Student: The target is the lipoprotein SmpA/OmlA domain-containing protein from Cloacibacterium normanense: MSYYSKILTIFFSLLLLSCNKEFNSKEWQNTTLEDNLDKNNNRNLMINDLVENKLLMGKNSKEIKTLLGKPDLKDSTKNTFRYETFIDHGWNIDPQYFRGLEIYFNKDSIVTSVKIYEIKTK

The starting nanobody, numbered sequentially along its chain, is: QVQLQESGGGSVQAGGSLRLSCVASGSIFNVLLMDWYRQAPGKQRELVAGITKKGKTRYGDFVKGRFTISRDNAKNTVYLQMDSLKPEDTAVYYCAALKWLSPGANKRYWGHGTQVTVSS

Folding the sequences together gives this model.
């Protein structure tokens, strides 16, 4: 890989980071489950801003529900919330790829970690 | 549970037309996508067309504008208008529904299928 090709790759990666849609609570909450079939839905465009800029860290679970709405999955055993942002249904009989936000809480219901989850199926 | 009932299959001469219907009932609130698939003997089941509640459509490449999917949300019914039929379109046609259960978990429901036979 040439010097110029490496520079172009780094520049392209930086452009992807700068193209993150800024988080907006109303737009996030107005996104429906059907919209998750479109990779360009508002949640999927905003998820990187939430994670990279740590916008949810230190908030309690009530504040999270105010910002993001009802979680798509609440796991009381693991103390996590999930919000799905993309389902790639492709040409296969079953969807092959899922993407979303996973929020981890401590015993006091305070956010300690926020991750993008990805699930790939065969 | 989602129940799917196909109708409208039958035999036609090449160049003819058929219209398939699929009525969905049961727990359909989180059904995101309704599809038609087909399977000829000895072949894998393949996507024909799909449609969302908002009317966004998708088609298999072999369709080439000959088939049109549509829906009537008030009747929970999806239609496949098949025009310019060819013997190669002979197959069992299945209605399918993709239901969202939770993050990372979907379930596909299938109808019993309806036979389409196109004779030369």
């Amino acid at each position: 890989m040439s010097y110029y090709s490496k520079i172009l790759t780094i520049f392209f990666s930086l452009l992807l980071l700068s193209c993150n849609k800024e988080f907006n609570s109303k737009e996030w909450q107005n996104t429906t489950l059907e919209d998750n079939l479109d990779k360009n839905n508002n949640r999927n465009l905003m998820i990187n801003d939430l994670v990279e800029n740590k916008l949810l860290m230190g908030k309690n679970s009530k504040e999270i529900k105010t910002l993001l709405g009802k979680p798509d999955l609440k796991d009381s055993t693991k103390n996590t919330f999930r919000y799905e942002t993309f389902i790639d249904h492709g040409w296969n009989i079953d969807p092959q790829y899922f993407r979303g936000l996973e929020i981890y809480f401590n015993k006091d219901s305070i956010v300690t970690s926020v991750k993008i989850y990805e699930i790939k199926t065969k | 549970q989602v129940q799917l009932q196909e109708s409208g299959g039958g035999s036609v001469q090449a160049g003819g037309s058929l219209r398939l219907s699929c009525v969905a009932s049961g727990s359909i609130f989180n059904v995101l996508l309704m599809d038609w698939y087909r399977q000829a003997p000895g072949k894998q089941r393949e996507l024909v067309a799909g449609i969302t509640k908002k009317g966004k459509t998708r088609y298999g490449d072999f369709v080439k504008g000959r088939f049109t999917i549509s829906r009537d949300n008030a009747k929970n019914t999806v239609y496949l208008q098949m025009d310019s039929l060819k013997p190669e379109d002979t197959a069992v046609y299945y209605c399918a529904a993709l239901k969202w259960l939770s993050p990372g978990a979907n379930k596909r429901y299938w109808g019993h299928g309806t036979q389409v036979t196109v004779s030369s």

Where does it sit?

Tutor: It covers the target's helical Leu33, Glu34, Asp35 and Leu37, strand residues including Glu84 and Phe98, and the loop from His89 to Pro95. All structures here are computed, and each change in binding reflects how a prediction model rates the interface, not a measurement.

Student: What does the replacement K107P do? Lys107, in CDR3, has no steady target contact.

Tutor: The candidate is predicted to bind far worse, and no reliable pose emerges. Proline restricts the backbone and may distort CDR3.

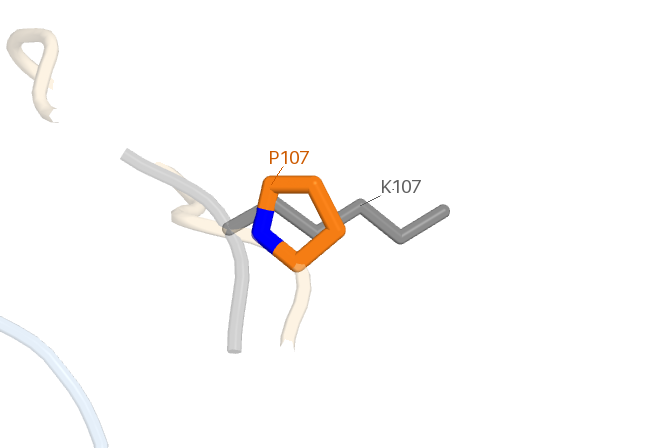
K107P has no target residue close enough to draw; close-ups show old side chains gray, new ones orange and target residues blue. Each close-up shows one of several predicted models, with close polar atoms joined by dashes; the text follows the consensus of the predictions, so the two can differ.

Student: And K54R, P103E and A105R together? Lys54 engages target Glu34 and Asp35, Pro103 rests against Asp72, Leu73, Arg82 and Glu84, and Ala105 grazes Phe98.

Tutor: Predicted binding is much weaker, with the pose uncertain. Glutamate near the target's acidic Asp72 and Glu84 is one suspect, but no replacement is isolated.

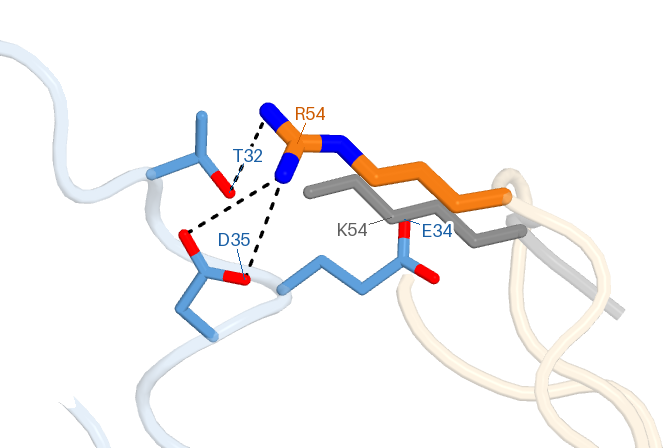
K54R with target Thr32, Glu34 and Asp35.

Student: What about F29S, in CDR1? Phe29 makes no lasting contact with the target.

Tutor: It is computed to be favorable, giving a new best design so far. Serine makes no lasting contact either, so the contacts don't explain the gain.

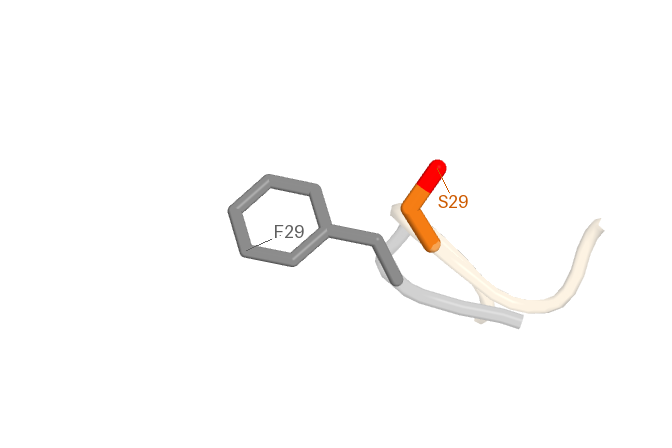
F29S, with no target residue near enough to show.

Student: Keeping Ser29, what do L32I and N106T do? Leu32 lies against target Leu33, Glu34 and Leu37, and Asn106 against Pro95.

Tutor: The pair is predicted to stabilize the complex and is carried forward. Ile32 keeps the same partners, while Thr106 leans on Phe98 instead. Threonine's methyl group may suit that ring, though either replacement could be responsible.

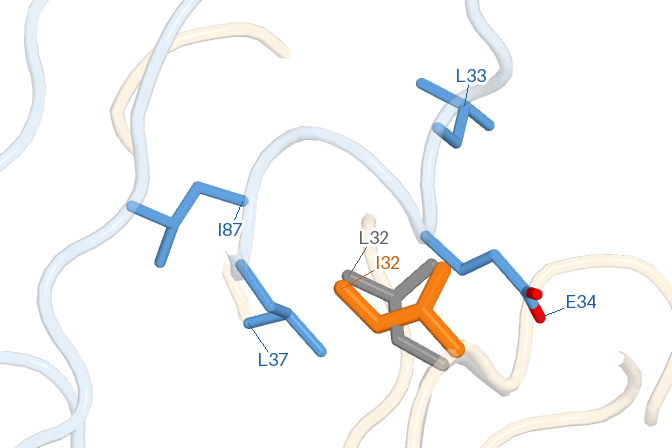
L32I with target Leu33, Glu34, Leu37 and Ile87.

Student: Suppose I32H comes with R58Y. Ile32 covers that helix, and Arg58 hydrogen-bonds to target His89 and the Gly90 backbone.

Tutor: This scores far below the best design so far. His32 loses Leu37, Tyr58 trades the loop bonds for one to Leu37's backbone, and binder Thr52 loses its bond to Glu34. The hold on both helix and loop probably suffers.

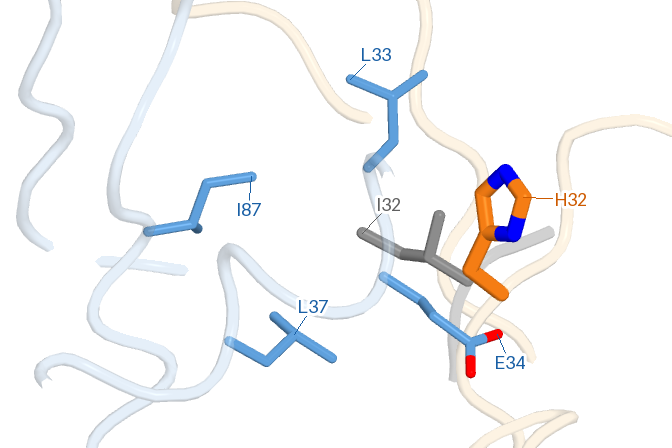
I32H with target Leu33, Glu34, Leu37 and Ile87.

Student: How does T106R fare, given that Thr106 touches target Phe98?

Tutor: It is predicted to destabilize the complex greatly. Arginine forms a salt bridge with Glu84 and contacts Ile87 and Phe98, so the contacts alone don't explain it. A long, charged side chain may be costly in this largely nonpolar spot.

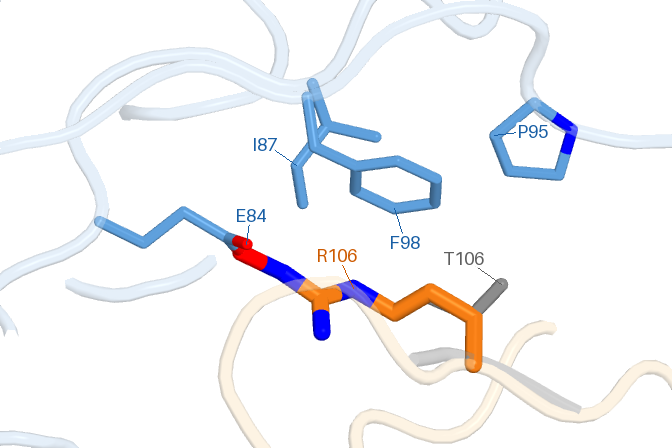
T106R with target Glu84, Ile87, Pro95 and Phe98.

Student: What of T52W with W100Y? Thr52 hydrogen-bonds to target Glu34, while Trp100 packs against Leu33 and Asp72 and bonds to Glu84.

Tutor: The combination is computed to be highly unfavorable. Trp52 reaches Leu37 but lacks the Glu34 bond, and binder Lys54 leaves Thr32. Tyr100 keeps Leu33 and the Glu84 bond but swaps Asp72 for Ile87. Bulk at 52 may displace CDR2, though either change could matter.

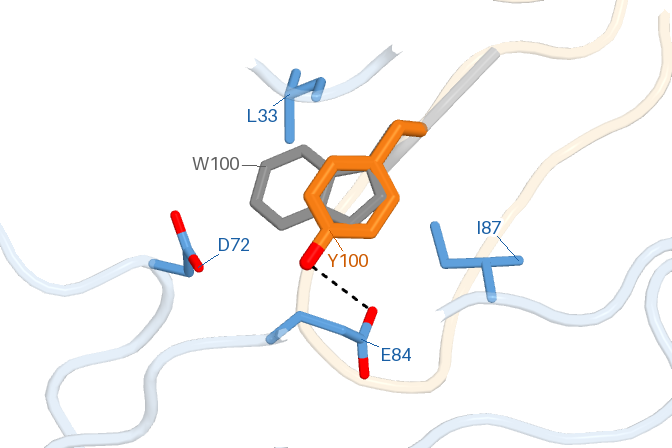
W100Y with target Leu33, Asp72, Glu84 and Ile87.

Student: And N30Y plus P103R? Asn30 touches target Leu33, and Pro103 sits on the strands around Arg82.

Tutor: Predicted binding is far weaker, and the nanobody has no dependable placement. Losing proline's rigidity may unsettle CDR3, but Tyr30 could also contribute.

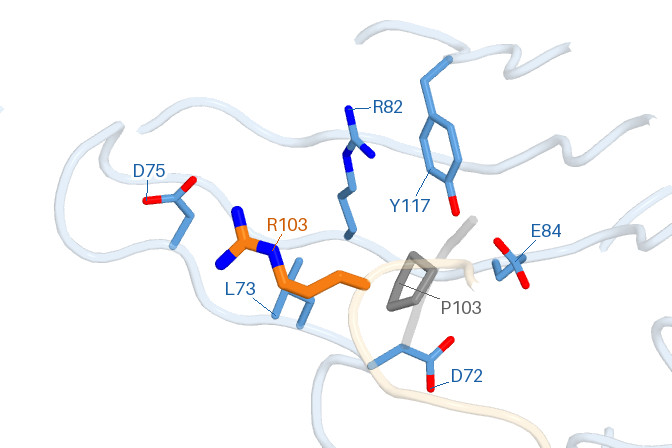
P103R, laid onto the earlier design's pose, with target Asp72, Leu73, Arg82 and Glu84.

Student: What happens with W100N alone, where tryptophan spans target Leu33, Asp72 and Glu84?

Tutor: It is predicted to bind much worse. Asparagine retains Leu33 and the Glu84 bond but, like tyrosine, misses Asp72. That suggests the broad ring matters beyond its hydrogen bond.

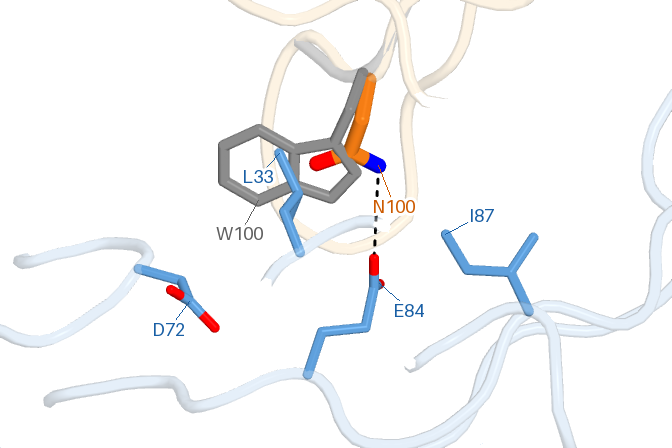
W100N with target Leu33, Asp72, Glu84 and Ile87.

Student: Gly104 bonds to target Glu84 through its backbone. What does G104N do?

Tutor: It scores below the best design so far. The bond survives and asparagine adds contact with Phe98 and Ile119, but in CDR2, Thr52 loses its Glu34 bond and Lys54 loses Thr32. A side chain here may shift the whole nanobody.

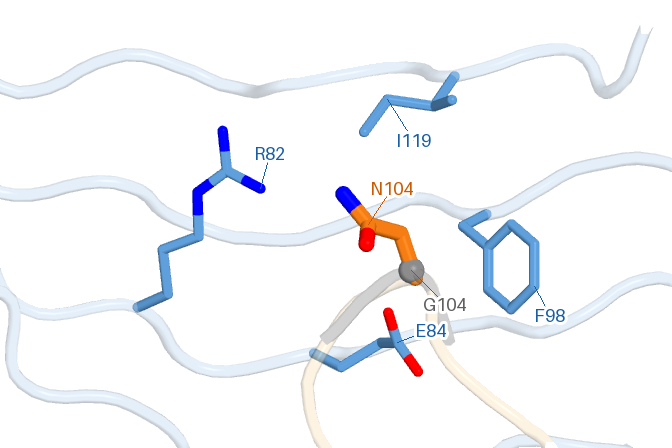
G104N with target Arg82, Glu84, Phe98 and Ile119.

Student: And G104L at that same Glu84 contact, along with Y59M? Tyr59 only brushes target Trp91.

Tutor: These are computed to be unfavorable. Met59 remains peripheral. Leu104 keeps the backbone bond and reaches Phe98, Tyr117 and Ile119, yet the Thr52 bond to Glu34 disappears again, consistent with a similar shift.

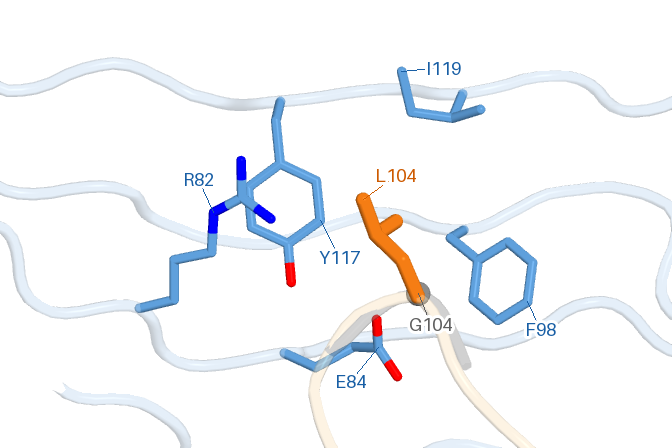
G104L with target Glu84, Phe98, Tyr117 and Ile119.

Student: How about D35H with P103L? The binder's Asp35 skims target His89, and Pro103 contacts Asp72, Leu73, Arg82 and Glu84.

Tutor: They are predicted to destabilize the complex substantially. His35 just skims Gly90. Leu103 keeps proline's partners and adds Tyr117, but binder Leu33 leaves His89 and Lys54 leaves Thr32. Proline's shape may matter, although none of its replacements comes alone.

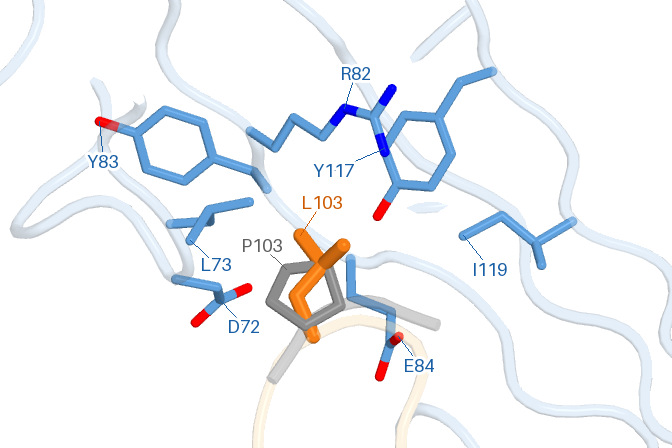
P103L with target Asp72, Leu73, Arg82, Glu84 and Tyr117.

Student: What about S102R? Ser102 has only marginal contact with target Glu84.

Tutor: Predicted binding is essentially unchanged, and serine stays. Arginine hardly meets Glu84 either, so its charge apparently finds no partner.

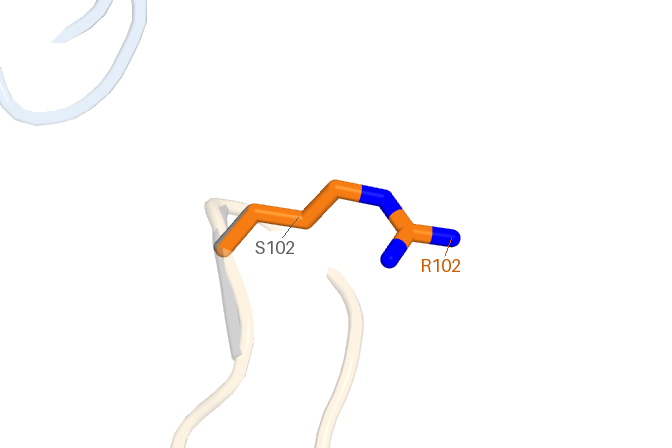
S102R, with no target residue within drawing range.

Student: Consider I32L with L33K. Ile32 touches target Leu33, Glu34 and Leu37, and the binder's Leu33 touches Leu37 and His89.

Tutor: This candidate is predicted to bind worse. Leu32 loses Glu34, Lys33 keeps only His89, and CDR2 sheds hydrogen bonds to Glu34 and Thr32. A looser grip on the helix is plausible, with neither replacement singled out.

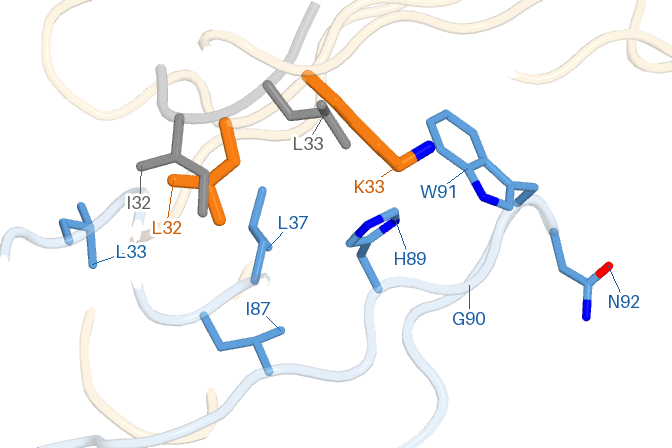
I32L and L33K with target Leu33, Leu37, Ile87 and His89.

Student: And L33S, K56R and R108Q? Binder Leu33 meets target Leu37 and His89, Lys56 forms a salt bridge with Asp38, and Arg108 bonds to His89 and the Ile93 backbone.

Tutor: Predicted binding is stronger, and all three are kept. Ser33 barely reaches Leu37, Arg56 rests on Asp38 without the salt bridge, and Gln108 keeps the backbone bond while packing against Ile93. Binder Tyr37 now bonds to His89, Leu98 touches it, and Asp61 meets Trp91. Smaller side chains may let the target's loop settle closer, but the credit can't be divided.

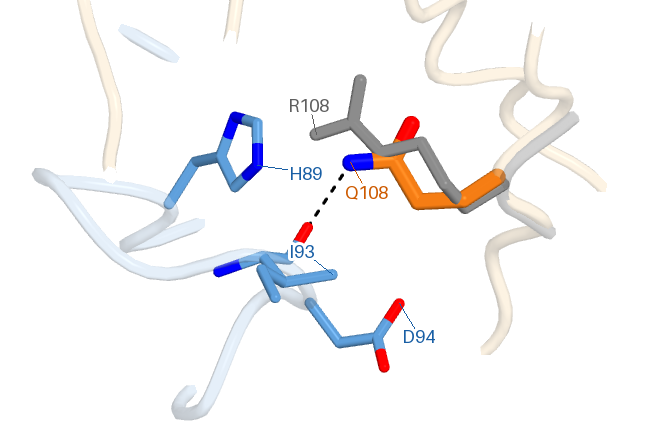
R108Q with target His89, Ile93 and Asp94.

Student: From there, what does L98Y do? Leu98 lies against target His89 and Pro95.

Tutor: It scores below the best design so far. Tyrosine adds Leu37 and Ile87, but binder Asp35 replaces Tyr37 in bonding to His89, and Asp61 leaves Trp91. The larger ring probably crowds the loop.

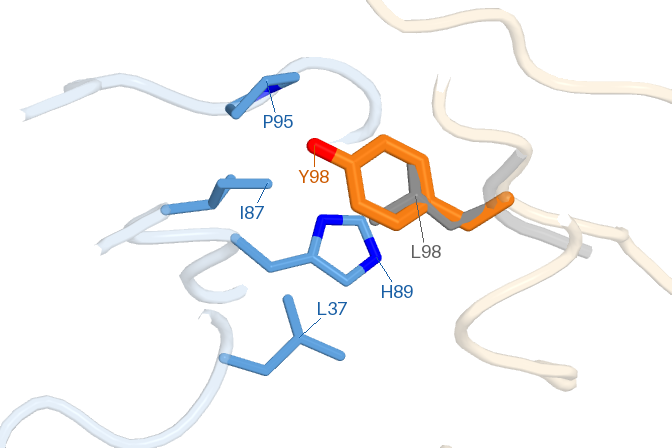
L98Y with target Leu37, Ile87, His89 and Pro95.

Student: Which design is best overall?

Tutor: The one carrying F29S, L32I, L33S, K56R, N106T and R108Q is predicted to bind far better than the start, with a confidently modelled interface: QVQLQESGGGSVQAGGSLRLSCVASGSISNVISMDWYRQAPGKQRELVAGITKKGRTRYGDFVKGRFTISRDNAKNTVYLQMDSLKPEDTAVYYCAALKWLSPGATKQYWGHGTQVTVSS

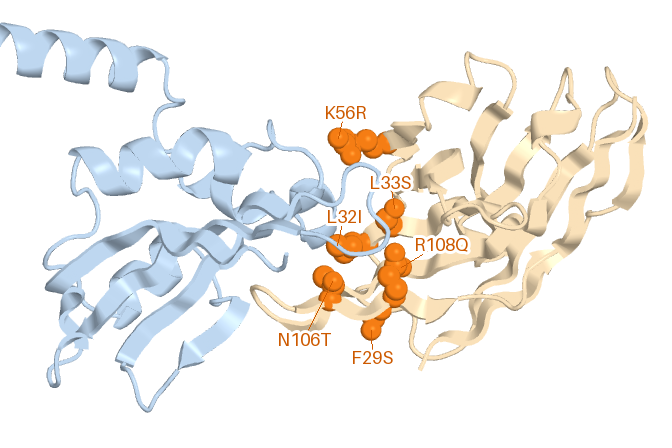
The final complex, with the target pale blue, the binder pale orange and side chains that differ from the start as orange spheres.

Student: So what does this target want?

Tutor: Against its helix, the predictions favor aliphatic Ile32, compact Thr52, and Lys54 pairing with target Asp35. On its strands, they favor broad Trp100, rigid Pro103, Gly104 with no side chain, and small Thr106. Its His89 loop takes hydrogen bonds from Tyr37, Arg58 and Gln108, with nonpolar packing from Leu47, Leu98 and Trp110. Ser29 is favored despite making no steady contact.

Several of these preferences rest on combined replacements or on contacts alone. The clearest predicted things to avoid are proline at 107, shrinking Trp100, and enlarging 98, 104 or 106, where extra contacts come with weaker computed binding.